# Design review: a minibinder against an Alteromonadales DUF2383 protein

The target is a DUF2383 domain-containing protein from Alteromonadales, possibly represented here by a single domain. Its site is a mostly helical surface bordered by loops, mixing hydrophobic side chains with small polar and charged ones.

Target sequence: MSLSNYDMSPVKELIKVLNGGVEFYKEAKEELSDNTLATIFNKMITEKTRAISELQTYVLIDEGEIEDDSDLVVTMREKYTKLLTVVRADKEHTYLDQLEEVEDRVLDKLSAAMEASLPEPCNIALSQIQIRMQACHDEMKALQQASA

Starting minibinder, 93 residues: SGLTEEELRAKIARVKENVKRLILIYEKYAKDADPKFRRTIEELIHILRRLVKAMEGDDPYKGLAALREAARQVEANPDAPESARYFFRRALN

Folding the sequences together gives this model.
Amino acid sequence: MSLSNYDMSPVKELIKVLNGGVEFYKEAKEELSDNTLATIFNKMITEKTRAISELQTYVLIDEGEIEDDSDLVVTMREKYTKLLTVVRADKEHTYLDQLEEVEDRVLDKLSAAMEASLPEPCNIALSQIQIRMQACHDEMKALQQASA
Amino acid sequence: SGLTEEELRAKIARVKENVKRLILIYEKYAKDADPKFRRTIEELIHILRRLVKAMEGDDPYKGLAALREAARQVEANPDAPESARYFFRRALN
Repeated sequence: MSLSNYDMSPVKELIKVLNGGVEFYKEAKEELSDNTLATIFNKMITEKTRAISELQTYVLIDEGEIEDDSDLVVTMREKYTKLLTVVRADKEHTYLDQLEEVEDRVLDKLSAAMEASLPEPCNIALSQIQIRMQACHDEMKALQQASA
Repeated sequence: SGLTEEELRAKIARVKENVKRLILIYEKYAKDADPKFRRTIEELIHILRRLVKAMEGDDPYKGLAALREAARQVEANPDAPESARYFFRRALN
């Protein structure tokens, strides 16, 4: 059976959201200058970077190239958040609120990718990534709620 | 095998380019990875670079032998990502 029977598009969309998420956490880390949050944001970056490297390998095998773009919605949230911190006093809550929304979007794109026709090792990788991304989401949701 | 020397040469050339791209994936993401994963990725990069060097010559059978050896080294490493194992299984088919 031909490997062109796989549909990597939902995996590439997930990679775009993960790429955008990494950039957004790096910005939040710089803007907030809080050591406790920086530790948590580093964990989020580490988890997403590992997922990206694994998923990009499957895209490379099937398509011969990788997904370098960032998700437009995540990129616009980052820009919006930066503008909001000009007018809002609570910079920390502003970033945590928007980063939690990014985590929601990661899980949505993960669910879509898990429904696609993929090589079995890629399906297994997505299941493992889902567990780790659910943990990332739950931690950021708790932080967002505590900062309210 | 069913491959002519010309077909094997073309296959080795395609695999070499994909190995170079895998190195770029690993290099791009290694600095943000956790220490254990980063160490594993750095070990894989060494294997992959040696493989590219072996595939640079004009003997495709030497290239194929190097590809098989790199695959064995990756399979022997319990910490290697499954995506790396799958990459080599696909490259050898």

All structures and outcomes here are computational predictions, not laboratory measurements.

The binder's helix 1 runs along target Thr49, Ser53, Thr57 and Leu60. Helix 2 meets target Arg50, and helix 4 covers target Tyr58 and Ile61. Each round makes replacements in the incumbent, the best design so far, and is judged against it.

## Round 1: S83K

With S83K, the modelled complex seems far more loosely bound. Binder Ser83, in helix 4, sits against target Thr57 and Tyr58, with a backbone hydrogen bond to the latter. The variant cannot be placed reliably on the target. A long, charged lysine probably does not fit where the chains approach so closely.

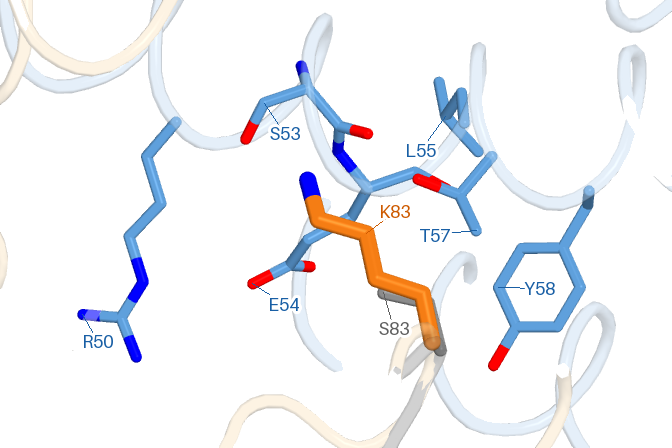
S83K laid onto the earlier pose near target Glu54, Thr57 and Tyr58, with the old side chain gray, the new one orange and target residues blue. These views use one predicted model apiece and draw its polar contacts as dashes; only those that persist from model to model count as bonds in the text.

## Round 2: L22H + Y86I

As for L22H + Y86I, the binder is predicted to bind far worse. In the incumbent, binder Leu22 rests on target Thr57, and binder Tyr86 covers target Tyr58, Ile61, Pro119 and Pro121. No dependable binding geometry emerges for the variant. A polar histidine may disrupt helix 1 packing, but neither replacement is isolated.

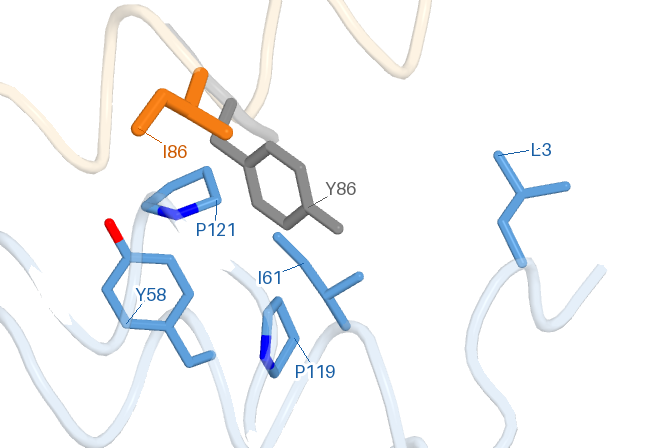
Y86I beside target Tyr58, Ile61, Pro119 and Pro121.

## Round 3: F87Y + R90L

In mutant F87Y + R90L, predicted target binding is greatly diminished. Both helix 4 positions originally lean on target Ile61. Binder Tyr87 keeps that contact, whereas Leu90 only grazes it, and binder Ser83 gains a hydrogen bond to target Glu54. Reduced coverage of Ile61, or a hydroxyl beside this hydrophobic residue, could be responsible.

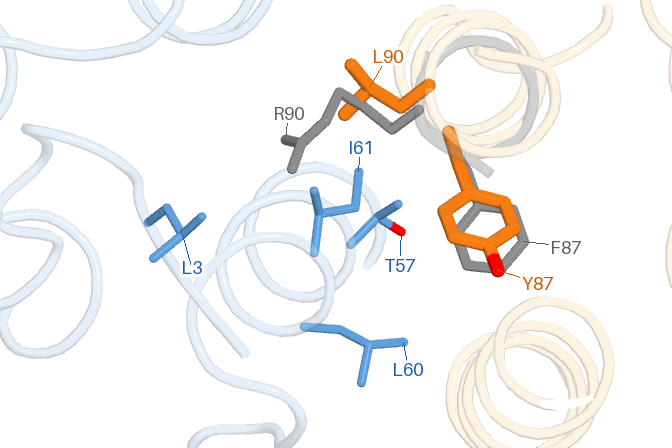
F87Y + R90L near target Leu60 and Ile61.

## Round 4: R21K

The change is R21K, and the binder's predicted hold on the target is tighter. Like the arginine, binder Lys21 in helix 1 lies against target Leu60 and hydrogen-bonds to the backbone of target Gly64. It adds a salt bridge to target Glu65, the likely source of the gain. R21K is carried forward.

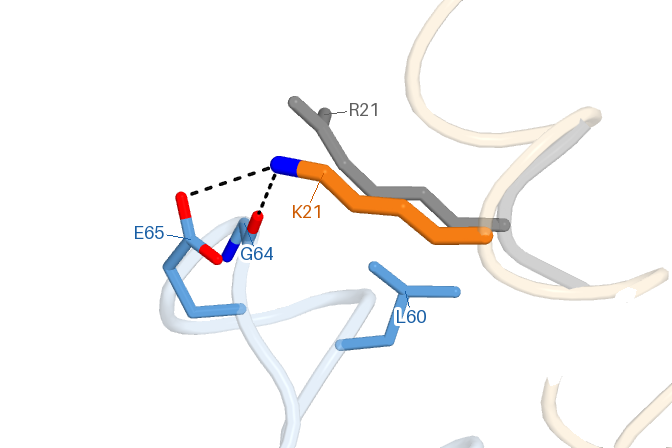
R21K beside target Leu60, Gly64 and Glu65.

## Round 5: Y26R

With Y26R, the computed complex seems more loosely bound. Binder Tyr26 in helix 1 only brushes target Thr57. Arginine hydrogen-bonds to target Ser53 and Thr57 and forms a salt bridge with target Glu54, which also gains a hydrogen bond from binder Ser83. These bonds may not repay the cost of stripping water from charged groups. Tyrosine stays.

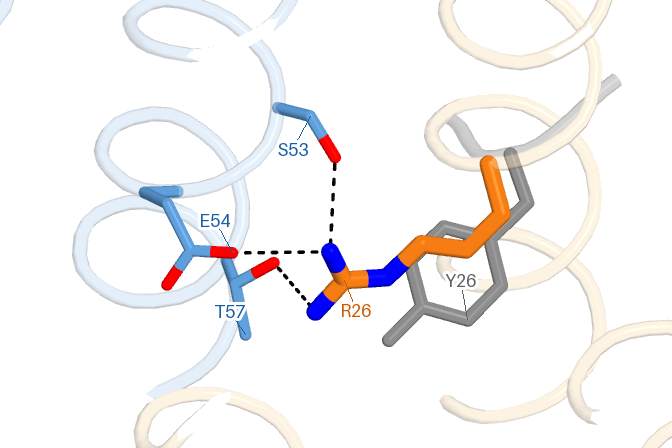
Y26R facing target Ser53, Glu54 and Thr57.

## Round 6: N18L + F37Y

As for N18L + F37Y, the binder is expected to bind better. In helix 1, binder Asn18 scarcely reaches target Leu60 and Gly64, while leucine settles against both. In helix 2, binder Tyr37 preserves the ring's contact with target Arg50 and adds a hydrogen bond to it. Binder Tyr29 also shifts its packing from target Ile52 to Arg50. The hydrophobic contact and the new bond could each contribute, and both replacements join the incumbent.

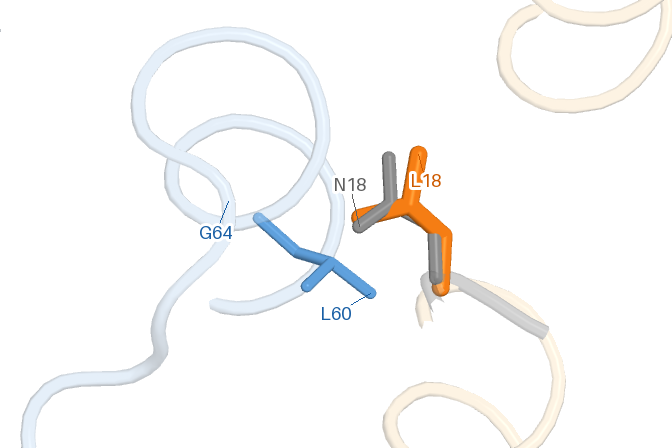
N18L beside target Leu60 and Gly64.

## Round 7: D32E

In mutant D32E, predicted target binding is preserved. Either acid at this helix 1 position forms a salt bridge with target Lys26, contacts target Ile45 and Thr49, and makes a backbone hydrogen bond to target Thr46. The extra length seems tolerated, although binder Asp34 loses its contact with target Thr46. The incumbent keeps aspartate.

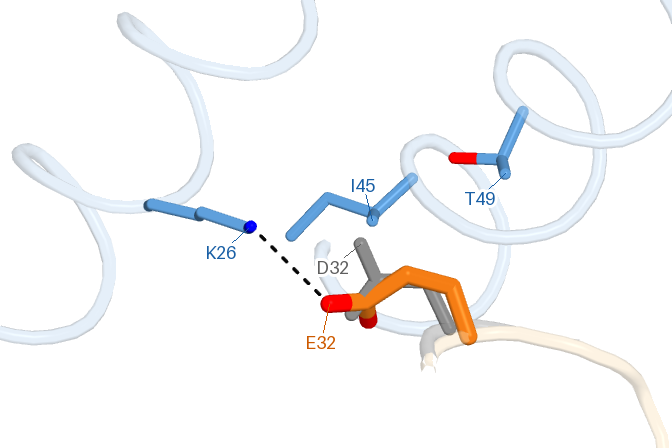
D32E near target Lys26, Ile45 and Thr49.

## Round 8: Y29K

The change is Y29K, and the modelled hold is far looser. Binder Tyr29 in helix 1 lies across target Thr49, Arg50 and Ser53. Lysine retains only Ser53 among these and pairs with target Glu54. Nearby, binder Leu22 moves from target Thr57 to Leu60 and Ile61, while binder Ile25 loses target Ser53 and Ile66. The new charge pair may pull helix 1 out of its seat.

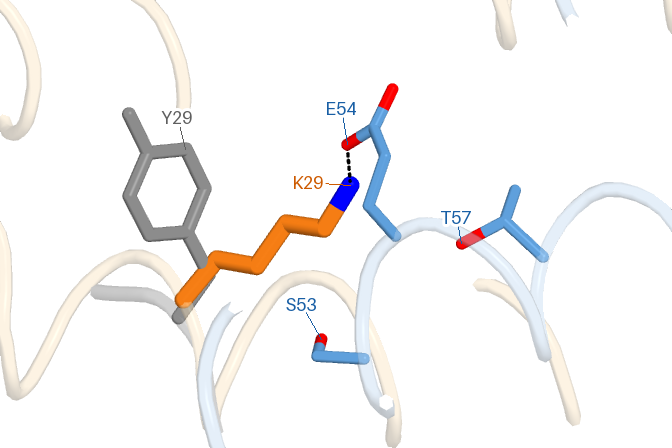
Y29K near target Ser53, Glu54 and Thr57, with the old binder laid onto the new pose.

## Round 9: L18V + D34S

With L18V + D34S, the predicted complex seems much more loosely bound. Binder Val18 still meets target Leu60 but no longer reaches target Gly64. In the binder's loop, Ser34 only skims target Thr46, where aspartate rests against it. Both shorter side chains give up packing, so the loss cannot be assigned to either alone.

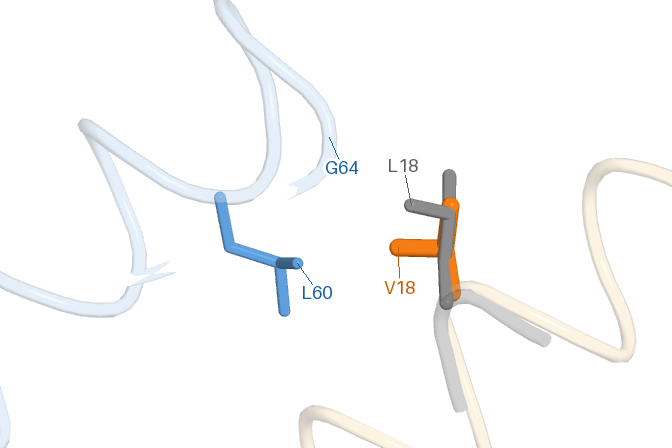
L18V beside target Leu60 and Gly64.

## Round 10: Y29A

As for Y29A, the binder ends up with better predicted binding. Alanine gives up the tyrosine's packing and is only marginally in touch with target Thr49 and Ser53. Binder Tyr37 gains a hydrogen bond to target Ser53, while binder Asp32 loses its backbone bond to target Thr46. Removing bulk without adding charge may let neighbouring side chains settle more comfortably. Y29A is carried forward.

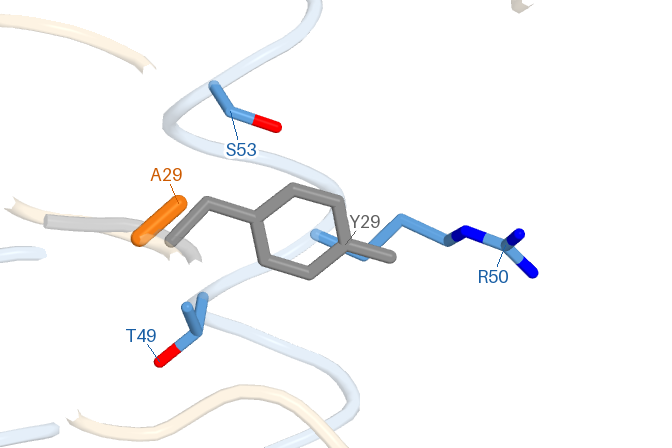
Y29A facing target Thr49, Arg50 and Ser53.

## Round 11: K21R

In mutant K21R, computed target binding is about the same. Binder Arg21 loses the hydrogen bond to target Gly64 but keeps the contact with target Leu60 and the salt bridge to target Glu65. The starting arginine lacks that bridge, which suggests that the pairing matters more than which basic residue supplies it. Lysine stays.

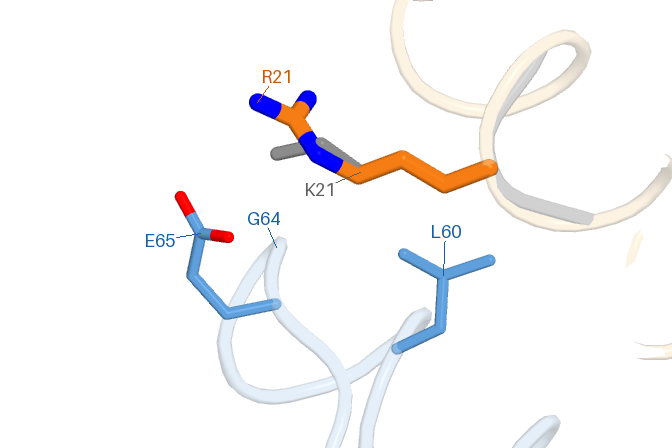
K21R beside target Leu60, Gly64 and Glu65.

## Round 12: Y26W + D34K

The change is Y26W + D34K, and the expected hold is much looser. Like their predecessors, binder Trp26 grazes target Thr57 and binder Lys34 rests on target Thr46. Binder Asp32 regains its backbone bond, and binder Arg14 and Arg90 reach target Met1 and Leu3, respectively. These contacts do not explain the loss. Tryptophan's bulk and the charge reversal in the loop are both candidates.

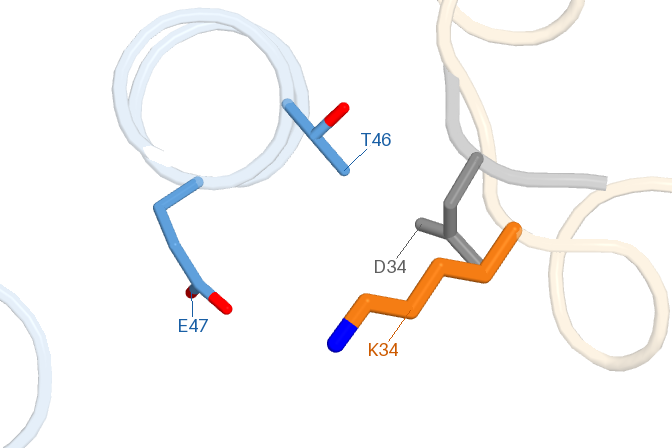
D34K near target Thr46 and Glu47.

## Round 13: A33L

With A33L, the modelled complex seems about as tightly bound. Binder Ala33, in the loop, hardly contacts target Thr46 and Thr49, while leucine presses on the latter. Binder Asp34 and Tyr37 gain contacts with target Thr46, Tyr37 switches its hydrogen bond from target Ser53 to Arg50, and binder Asp32 loses target Ile45. Gains and losses appear to cancel, and alanine stays.

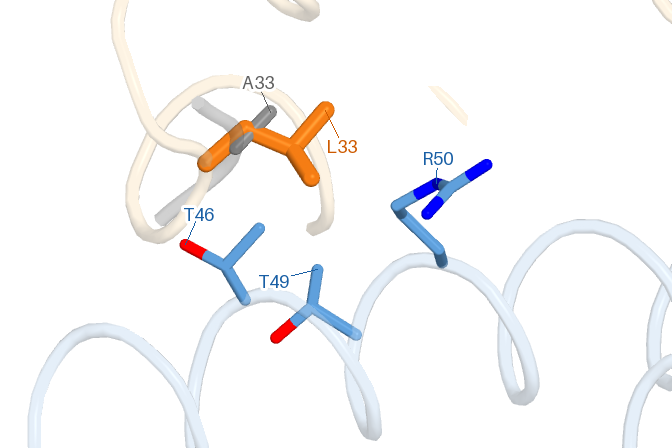
A33L near target Thr46, Thr49 and Arg50.

## Round 14: Y86S

As for Y86S, the binder is predicted to bind about as well as before. Serine surrenders most of the ring's packing against target Tyr58, Ile61 and Pro121. Perhaps in compensation, binder Phe87 reaches target Leu60 and binder Asp34 forms a salt bridge with target Arg50. This tolerance casts suspicion on L22H in round 2, although the background and the residue at position 86 differ. The incumbent stands.

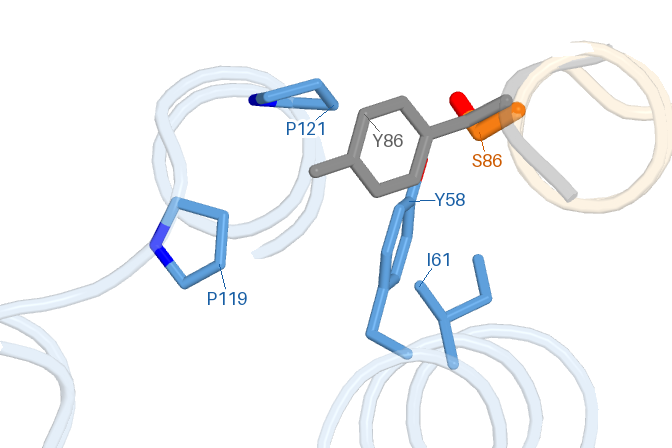
Y86S beside target Tyr58, Ile61, Pro119 and Pro121.

## Round 15: E82Q

In mutant E82Q, predicted target binding is preserved. Glutamate and glutamine alike only brush target Tyr58 from helix 4, so this charge seems unimportant. Binder Ser83 gains packing and a hydrogen bond with target Glu54, without evident benefit. The replacement is not kept.

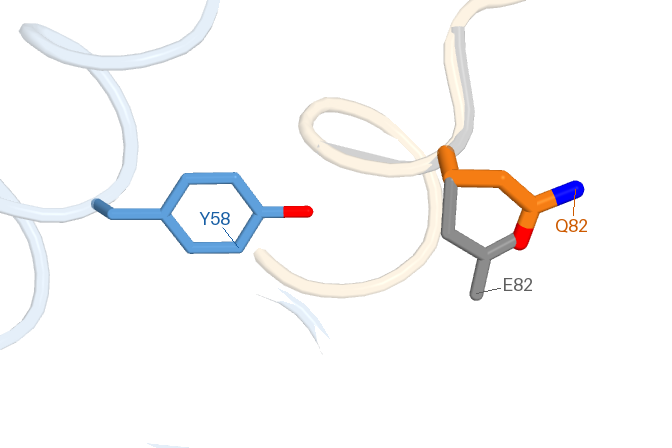
E82Q beside target Tyr58.

## The best design and what the target wants

The best design carries N18L + R21K + Y29A + F37Y. It has a confidently modelled interface and is predicted to bind far better than the start.

Final sequence: SGLTEEELRAKIARVKELVKKLILIYEKAAKDADPKYRRTIEELIHILRRLVKAMEGDDPYKGLAALREAARQVEANPDAPESARYFFRRALN

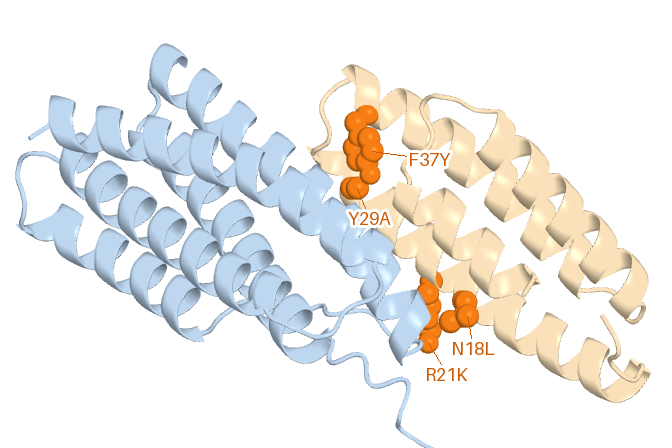
The final complex, with the target pale blue, the binder pale orange and side chains that differ from the start as orange spheres.

Along binder helix 1, the predictions favor leucine at 18 against target Leu60 and a basic residue at 21 paired with target Glu65. Binder Leu22 and Ile25 supply hydrophobic packing between target Ser53 and Leu60. Small, neutral alanine is preferred at binder position 29, and either acid at 32 pairs with target Lys26.

Elsewhere, the favored design keeps Asp34 against target Thr46 and places Tyr37 by target Arg50 and Ser53, although binder positions 18, 34 and 37 are changed only in pairs. Helix 4 holds a small serine at 83 against target Thr57 and Tyr58, with binder Phe87 and Arg90 covering target Ile61. Binder positions 33, 82 and 86 show some latitude.

The predictions disfavor long, positively charged side chains at binder positions 26, 29 and 83. At 26 and 29, even a salt bridge to target Glu54 accompanies weaker predicted binding, so a comfortable fit appears to matter more than added polar contacts.